# Side-chain swaps in a minibinder for a DUF7793 protein

The target is a DUF7793 domain-containing protein from Flavobacterium, and the sequence used may be just one domain of it.

Target sequence: MTELENEFIRFWIVDGILYSKFKREVNFDLDIIKKLIETRHAISNNVNQYWCYDVKEANEFPKECRDYADIHGQDFLFACALVINSHIQKFLFNTFLKLKKSKIPFQAFTDNEKAMEWLMEIKAKNES

The site includes a helical stretch bearing I88, F91, L92, F93, F96 and L99. Around these hydrophobic residues lie charged and polar ones, including E25, E57, N59, R66 and K100.

The 84-residue minibinder faces this site with two helices.

Starting design: DDDDDDDDDEEGGEGSRRRHRKDIIAAKLALEMYKDLYEETEAEIEAKKAGGDDDTEELEEKLEEIRIQIKILRRMLRRLQAQQ

Here is the predicted structure of the unmutated complex.
Amino acid sequence: MTELENEFIRFWIVDGILYSKFKREVNFDLDIIKKLIETRHAISNNVNQYWCYDVKEANEFPKECRDYADIHGQDFLFACALVINSHIQKFLFNTFLKLKKSKIPFQAFTDNEKAMEWLMEIKAKNES
Amino acid sequence: DDDDDDDDDEEGGEGSRRRHRKDIIAAKLALEMYKDLYEETEAEIEAKKAGGDDDTEELEEKLEEIRIQIKILRRMLRRLQAQQ
């Protein structure tokens, strides 16, 4: 399975990288984060992924969603690149990520191509 | 001459306003995430002490760094909101 989508997000796999794109602007609630993770796990099929996660259409991400994602959101991932809207956002999230100890490499980018290049570097290193 | 390019928003105008709105949303989210991390780090220190491990200096330095980042972020958020 190299593509899977639900009502609000599409996932696909190209050259060993998992991509996703929201189909519309999304304000998270508990149902949405559960469905996002469920769909990502389904396309992952018990294989750890290098995820290019484009969040440019995502807005509100309330505490109950953050708590759920902290428990369930990093399973089946080798690394995650967040693609975001601006250099201010890039600075905010990358500064936070330095202090937060995630299970996997996590970094924010303003450019999909740079995000993909970073994931490919990690993939090449892991597979060498 | 009245060809001052500074009067034009970034191409699309609407894109610049949308990005500014999203910067504010992101700053607010980051502030909440730092508060969560602060509470999490406090709980980690408390758990270590309850288990008889008094070696908490590194975690206490992390709390101070988080406090500093919260202060910086509140100032940034104030500036972003003033530009609306």

All structures and effects on binding described here come from computation, not experiment. Each variant makes one or two swaps in the working design, the best binder so far, and is compared with it.

## L73→T

What happens when L73, in the binder's second helix, becomes threonine?

Result: Predicted binding is improved. Leucine only grazes target L92, whereas threonine packs against it. Binder A30 also gains contact with L92, and binder Y34 hydrogen-bonds to its backbone. The shorter side chain may let both helices settle around this target leucine. T73 joins the working design.

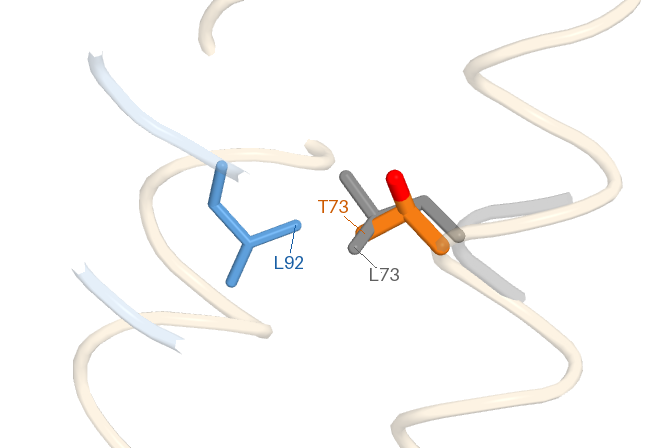
L73→T beside target L92, with the old side chain gray, the new one orange and target residues blue. Throughout, dashed lines are the polar contacts of just the one model drawn; only those that persist from model to model count as bonds in the text.

## M33→I and Y34→Q

How do isoleucine at 33 and glutamine at 34 fare in the first helix?

Result: Predicted affinity falls sharply. Like methionine, I33 touches target R66 and F96. Q34, however, loses tyrosine's packing on target T95 and F96 and its hydrogen bonds to the L92 and F96 backbone. Binder L37 also leaves target K100. The lost ring or the stiffer, branched isoleucine could each contribute, and this variant cannot separate them.

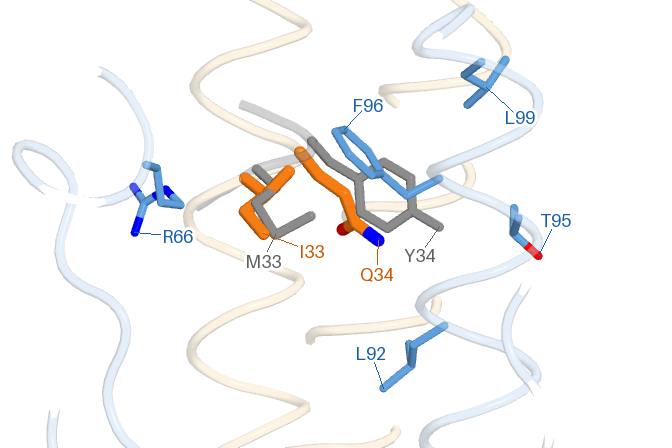
M33→I and Y34→Q with target R66, L92, T95, F96 and L99.

## L29→P

What does proline do in place of L29, midway along the first helix?

Result: The variant underperforms in silico by a wide margin. Leucine rests against target F61, R66 and F93, while proline just brushes R66. Binder D23, I25 and A26 lose contacts too. Proline lacks a backbone NH, so it probably distorts the helix as well as removing hydrophobic packing.

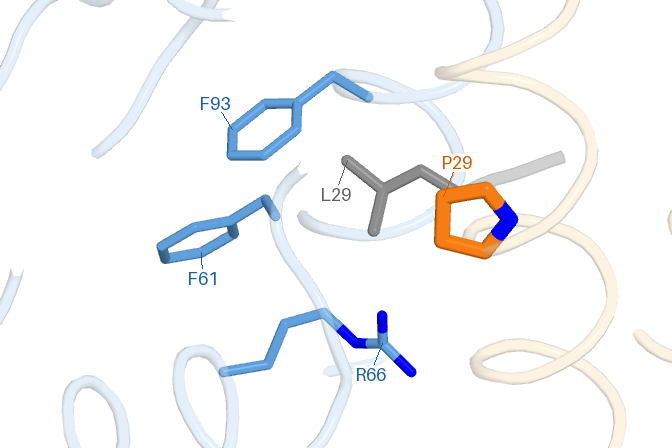
L29→P with target F61, R66 and F93.

## D3→E and Q81→L

What follows from glutamate at 3, in the N-terminal loop, and leucine at 81, late in the second helix?

Result: Predicted binding is essentially unchanged. E3 gives up aspartate's hydrogen bond and packing with target H87, suggesting that these add little. Neither residue at 81 holds a contact with the target. The working design stays as it is.

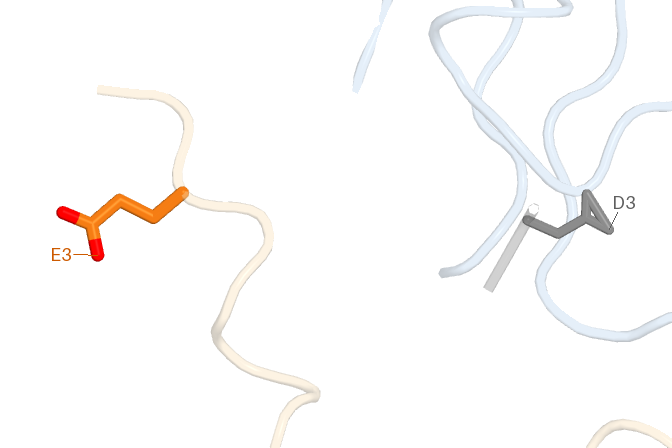
D3→E, with the old binder overlaid on the new pose and no target residue near enough to draw.

## E40→K

What if the charge at 40, in the first helix, is reversed?

Result: Predicted affinity holds about level. Glutamate forms a salt bridge with target K100. Lysine pairs with target D70 instead, but sits near the like charge of K100. With both charges nearby on the target, the trade plausibly evens out.

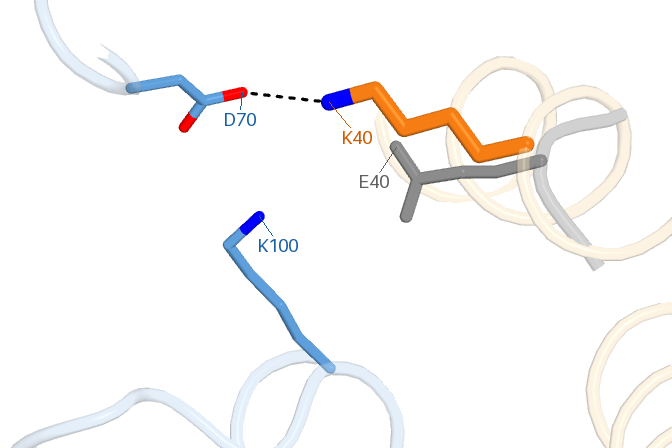
E40→K with target D70 and K100.

## Y34→I

How does isoleucine compare with tyrosine at 34?

Result: The two perform about equally in silico. I34 loses both backbone hydrogen bonds and only skims target F96 and L99. Binder I66 and Q69 gain packing on L99, so the second helix may compensate.

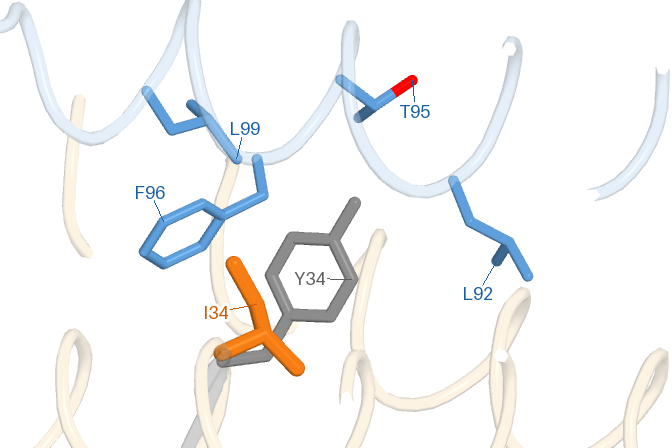
Y34→I with target L92, T95, F96 and L99.

## D4→P and R19→D

What comes of proline at loop position 4 with aspartate at 19, in the first helix?

Result: Predicted binding hardly moves. D4's faint contact with target H87 disappears, as does R19's packing on target S86. Neither replacement finds a lasting partner, so both contacts look dispensable.

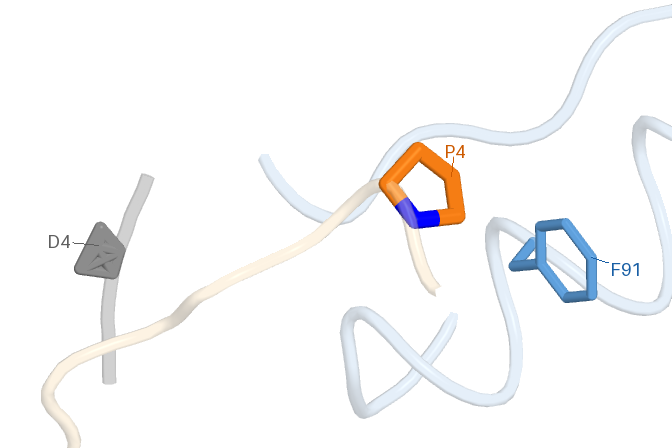
D4→P near target F91, with the old binder overlaid on the new pose.

## Y34→D

What happens with a small acidic residue at 34?

Result: Predicted affinity stays about the same. Aspartate makes only glancing contact with target F96, and binder I66 and Q69 again pick up target L99. Losing the ring is evidently tolerable, so that alone is unlikely to explain the large drop with M33→I and Y34→Q.

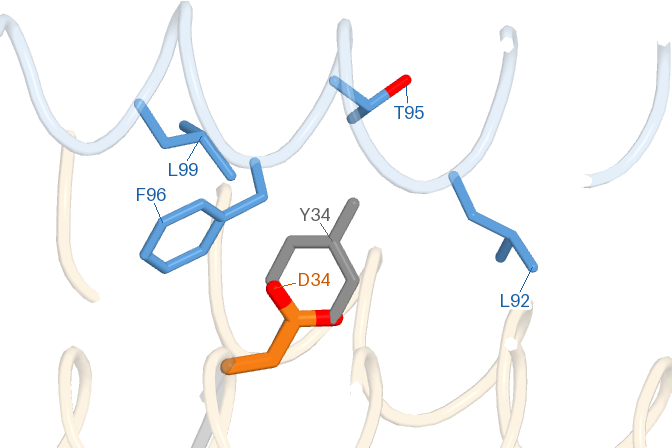
Y34→D with target L92, T95, F96 and L99.

## R19→Y and L29→R

How does the first helix fare with tyrosine at 19 and arginine at 29?

Result: Predicted binding is reduced. Position 19 shifts its packing from target S86 to N85. R29 hydrogen-bonds to the target N59 backbone and still touches R66, but loses F61 and F93. Binder A26 also loses F93, and binder Y34 its bond to the target F96 backbone. A positive charge seems ill suited to a spot among aromatic rings and another arginine, although the swap at 19 may share responsibility.

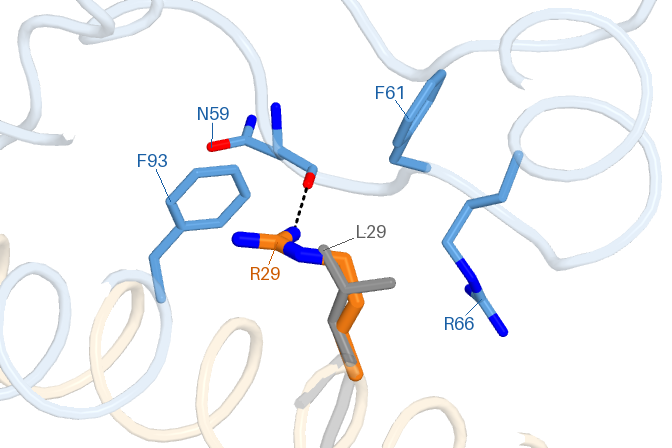
L29→R with target N59, F61, R66 and F93.

## T73→I

What if T73 becomes isoleucine?

Result: Predicted binding is about unchanged, and T73 stays. Isoleucine also packs on target L92, though binder Y34 loses its bond to that residue's backbone. Both side chains branch at the beta carbon, unlike leucine, so shape may matter more here than the hydroxyl.

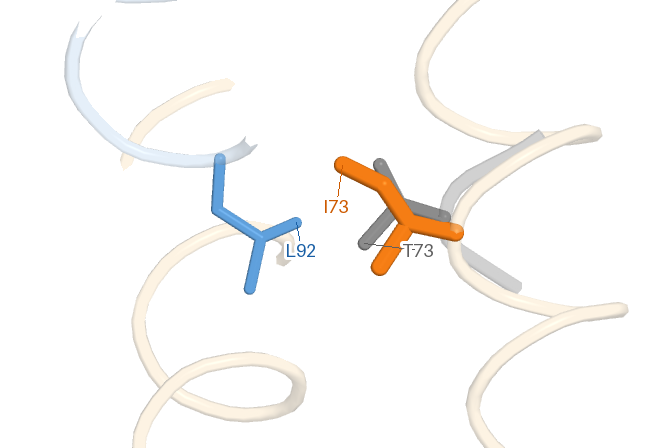
T73→I beside target L92.

## A26→S and L37→I

What do serine at 26 and isoleucine at 37 do to the first helix?

Result: The variant matches the working design in silico, more or less. S26 keeps alanine's contacts with target Q89 and F93, and I37 keeps leucine's with target F96, L99 and K100. Binder I66 gains target L99, while binder Y34 loses its bond to the F96 backbone. Similar size probably preserves the fit.

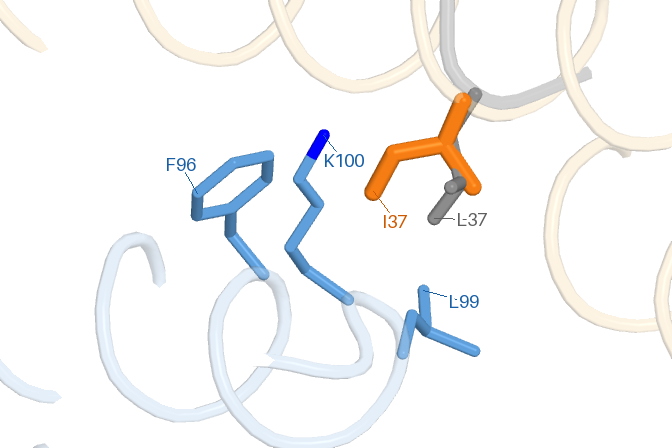
L37→I with target F96, L99 and K100.

## D23→N and M33→Q

How do amide side chains fare at 23 and 33, both in the first helix?

Result: Predicted affinity shows no clear change. N23 retains the hydrogen bonds to target S86 and Q89 and the packing on I88, which suggests charge is unnecessary there. Q33 keeps target F96 but loses R66. Binder A26 loses its packing, and binder Y34 its bond to target L92. The contacts do not explain why these losses cost so little.

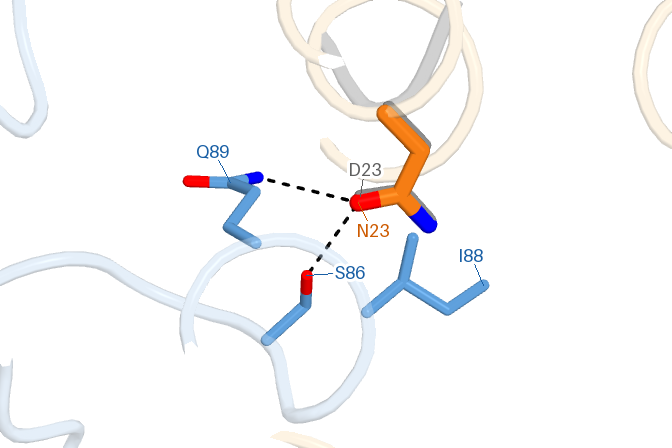
D23→N with target S86, I88 and Q89.

## D4→N

What happens when loop residue D4 loses its charge?

Result: Predicted binding remains much the same. Aspartate's slight touch on target H87 vanishes, and asparagine holds no contact. As with proline here, there seems to be little to lose.

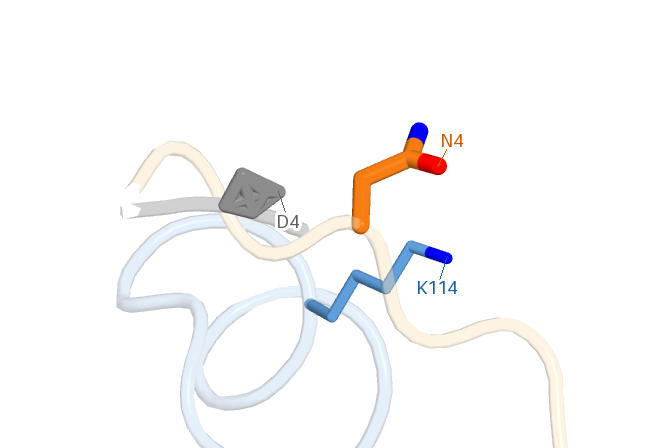
D4→N near target K114, with the old binder overlaid on the new pose.

## R21→H

How does histidine compare with R21 in the first helix?

Result: Predicted affinity is nearly level. The shorter, mostly neutral histidine loses the salt bridge with target E25. Binder R18 and K22 also pair with E25 in the working design, which may make R21 redundant.

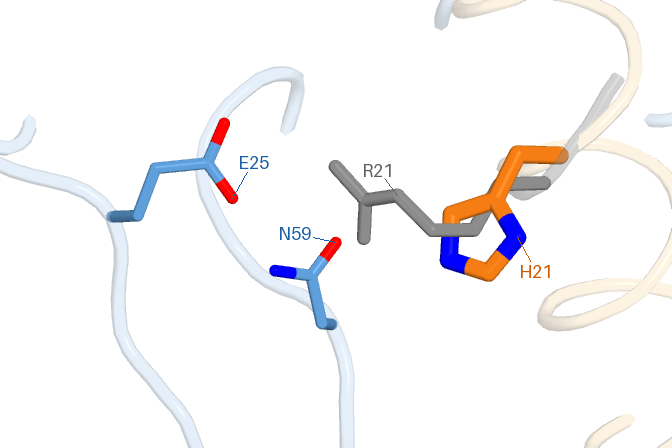
R21→H with target E25 and N59.

## R18→Y and D23→N

What if tyrosine at 18, early in the first helix, accompanies asparagine at 23?

Result: The pair performs comparably in silico. Y18 trades salt bridges with target E25 and E57 for a hydrogen bond to the target K56 backbone, and binder K22 loses E25 too. N23 again keeps aspartate's contacts. These salt bridges may be worth little because water competes for the charges.

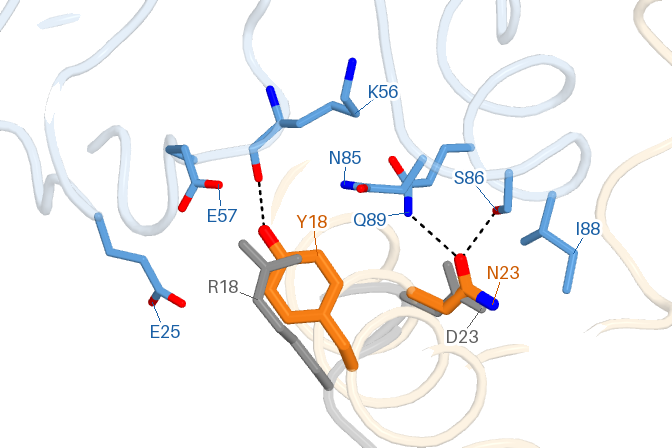
D23→N and R18→Y with target E25, K56, E57, N85, S86, I88 and Q89.

## D3→Y

What does an aromatic ring do at loop position 3?

Result: Predicted binding is effectively unchanged. Like glutamate, tyrosine loses the contact with target H87 and finds no other. The acidic loop is probably too mobile to serve as an anchor.

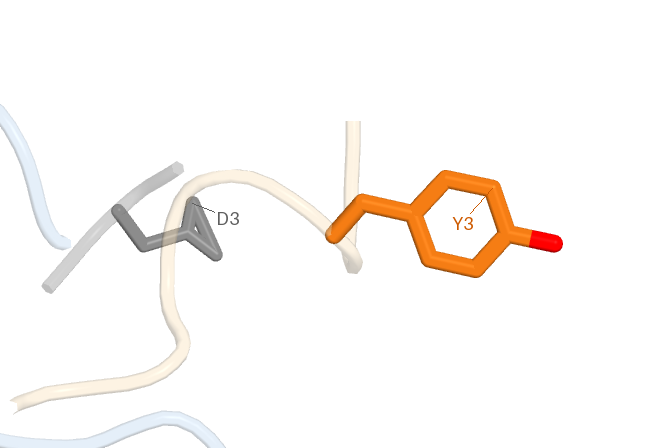
D3→Y, with the old binder overlaid on the new pose and no target residue near enough to draw.

## A30→V and Y34→F

How does the first helix fare with valine at 30 and phenylalanine at 34?

Result: Predicted affinity rises. Alanine touches only target L92, while valine also reaches F93. F34 lacks tyrosine's hydroxyl and loses its backbone hydrogen bonds, but keeps target T95 and F96 and adds L99. Binder T73 loses its contact with L92. Broader nonpolar packing plausibly outweighs these losses, though neither swap is tested alone. Both are carried forward.

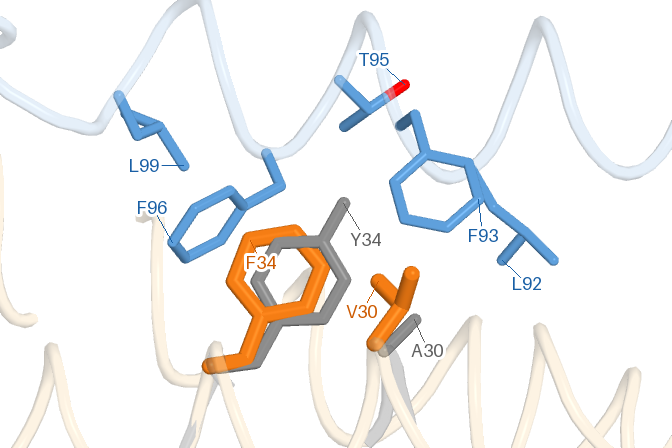
Y34→F and A30→V with target L92, F93, T95, F96 and L99.

## The final design

The best design carries A30→V, Y34→F and L73→T. It outperforms the starting design in silico, and its interface is modelled with confidence.

Final design: DDDDDDDDDEEGGEGSRRRHRKDIIAAKLVLEMFKDLYEETEAEIEAKKAGGDDDTEELEEKLEEIRIQIKITRRMLRRLQAQQ

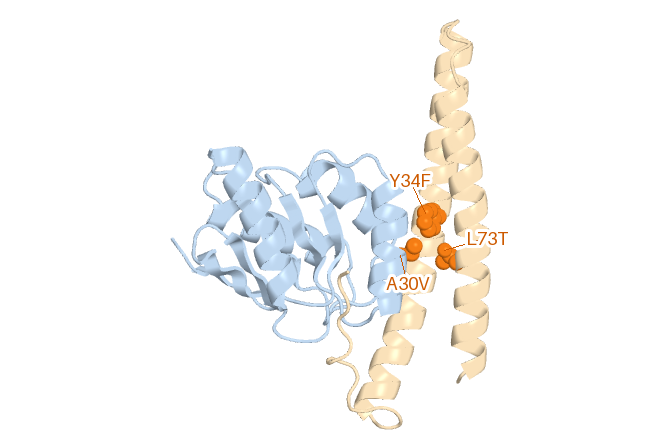
The final complex, with the target pale blue, the binder pale orange and side chains that differ from the start as orange spheres.

## What this target wants from a binder

The predictions favor a nonpolar stripe along the binder's first helix. Leucine at 29 meets target F61, R66 and F93. Valine at 30 with phenylalanine at 34 covers target L92, F93, T95, F96 and L99, although 34 tolerates smaller residues. Methionine at 33 and leucine or isoleucine at 37 extend the packing over target F96.

Nearby, the models favor a small residue at binder position 26, a hydrogen-bonding aspartate or asparagine at 23, and threonine or isoleucine at 73. The N-terminal loop and the charged positions 18, 19, 21 and 40 appear more forgiving.

The predictions argue most strongly against proline at 29 and against combining I33 with Q34. Arginine at 29, tested only alongside Y19, also looks best avoided.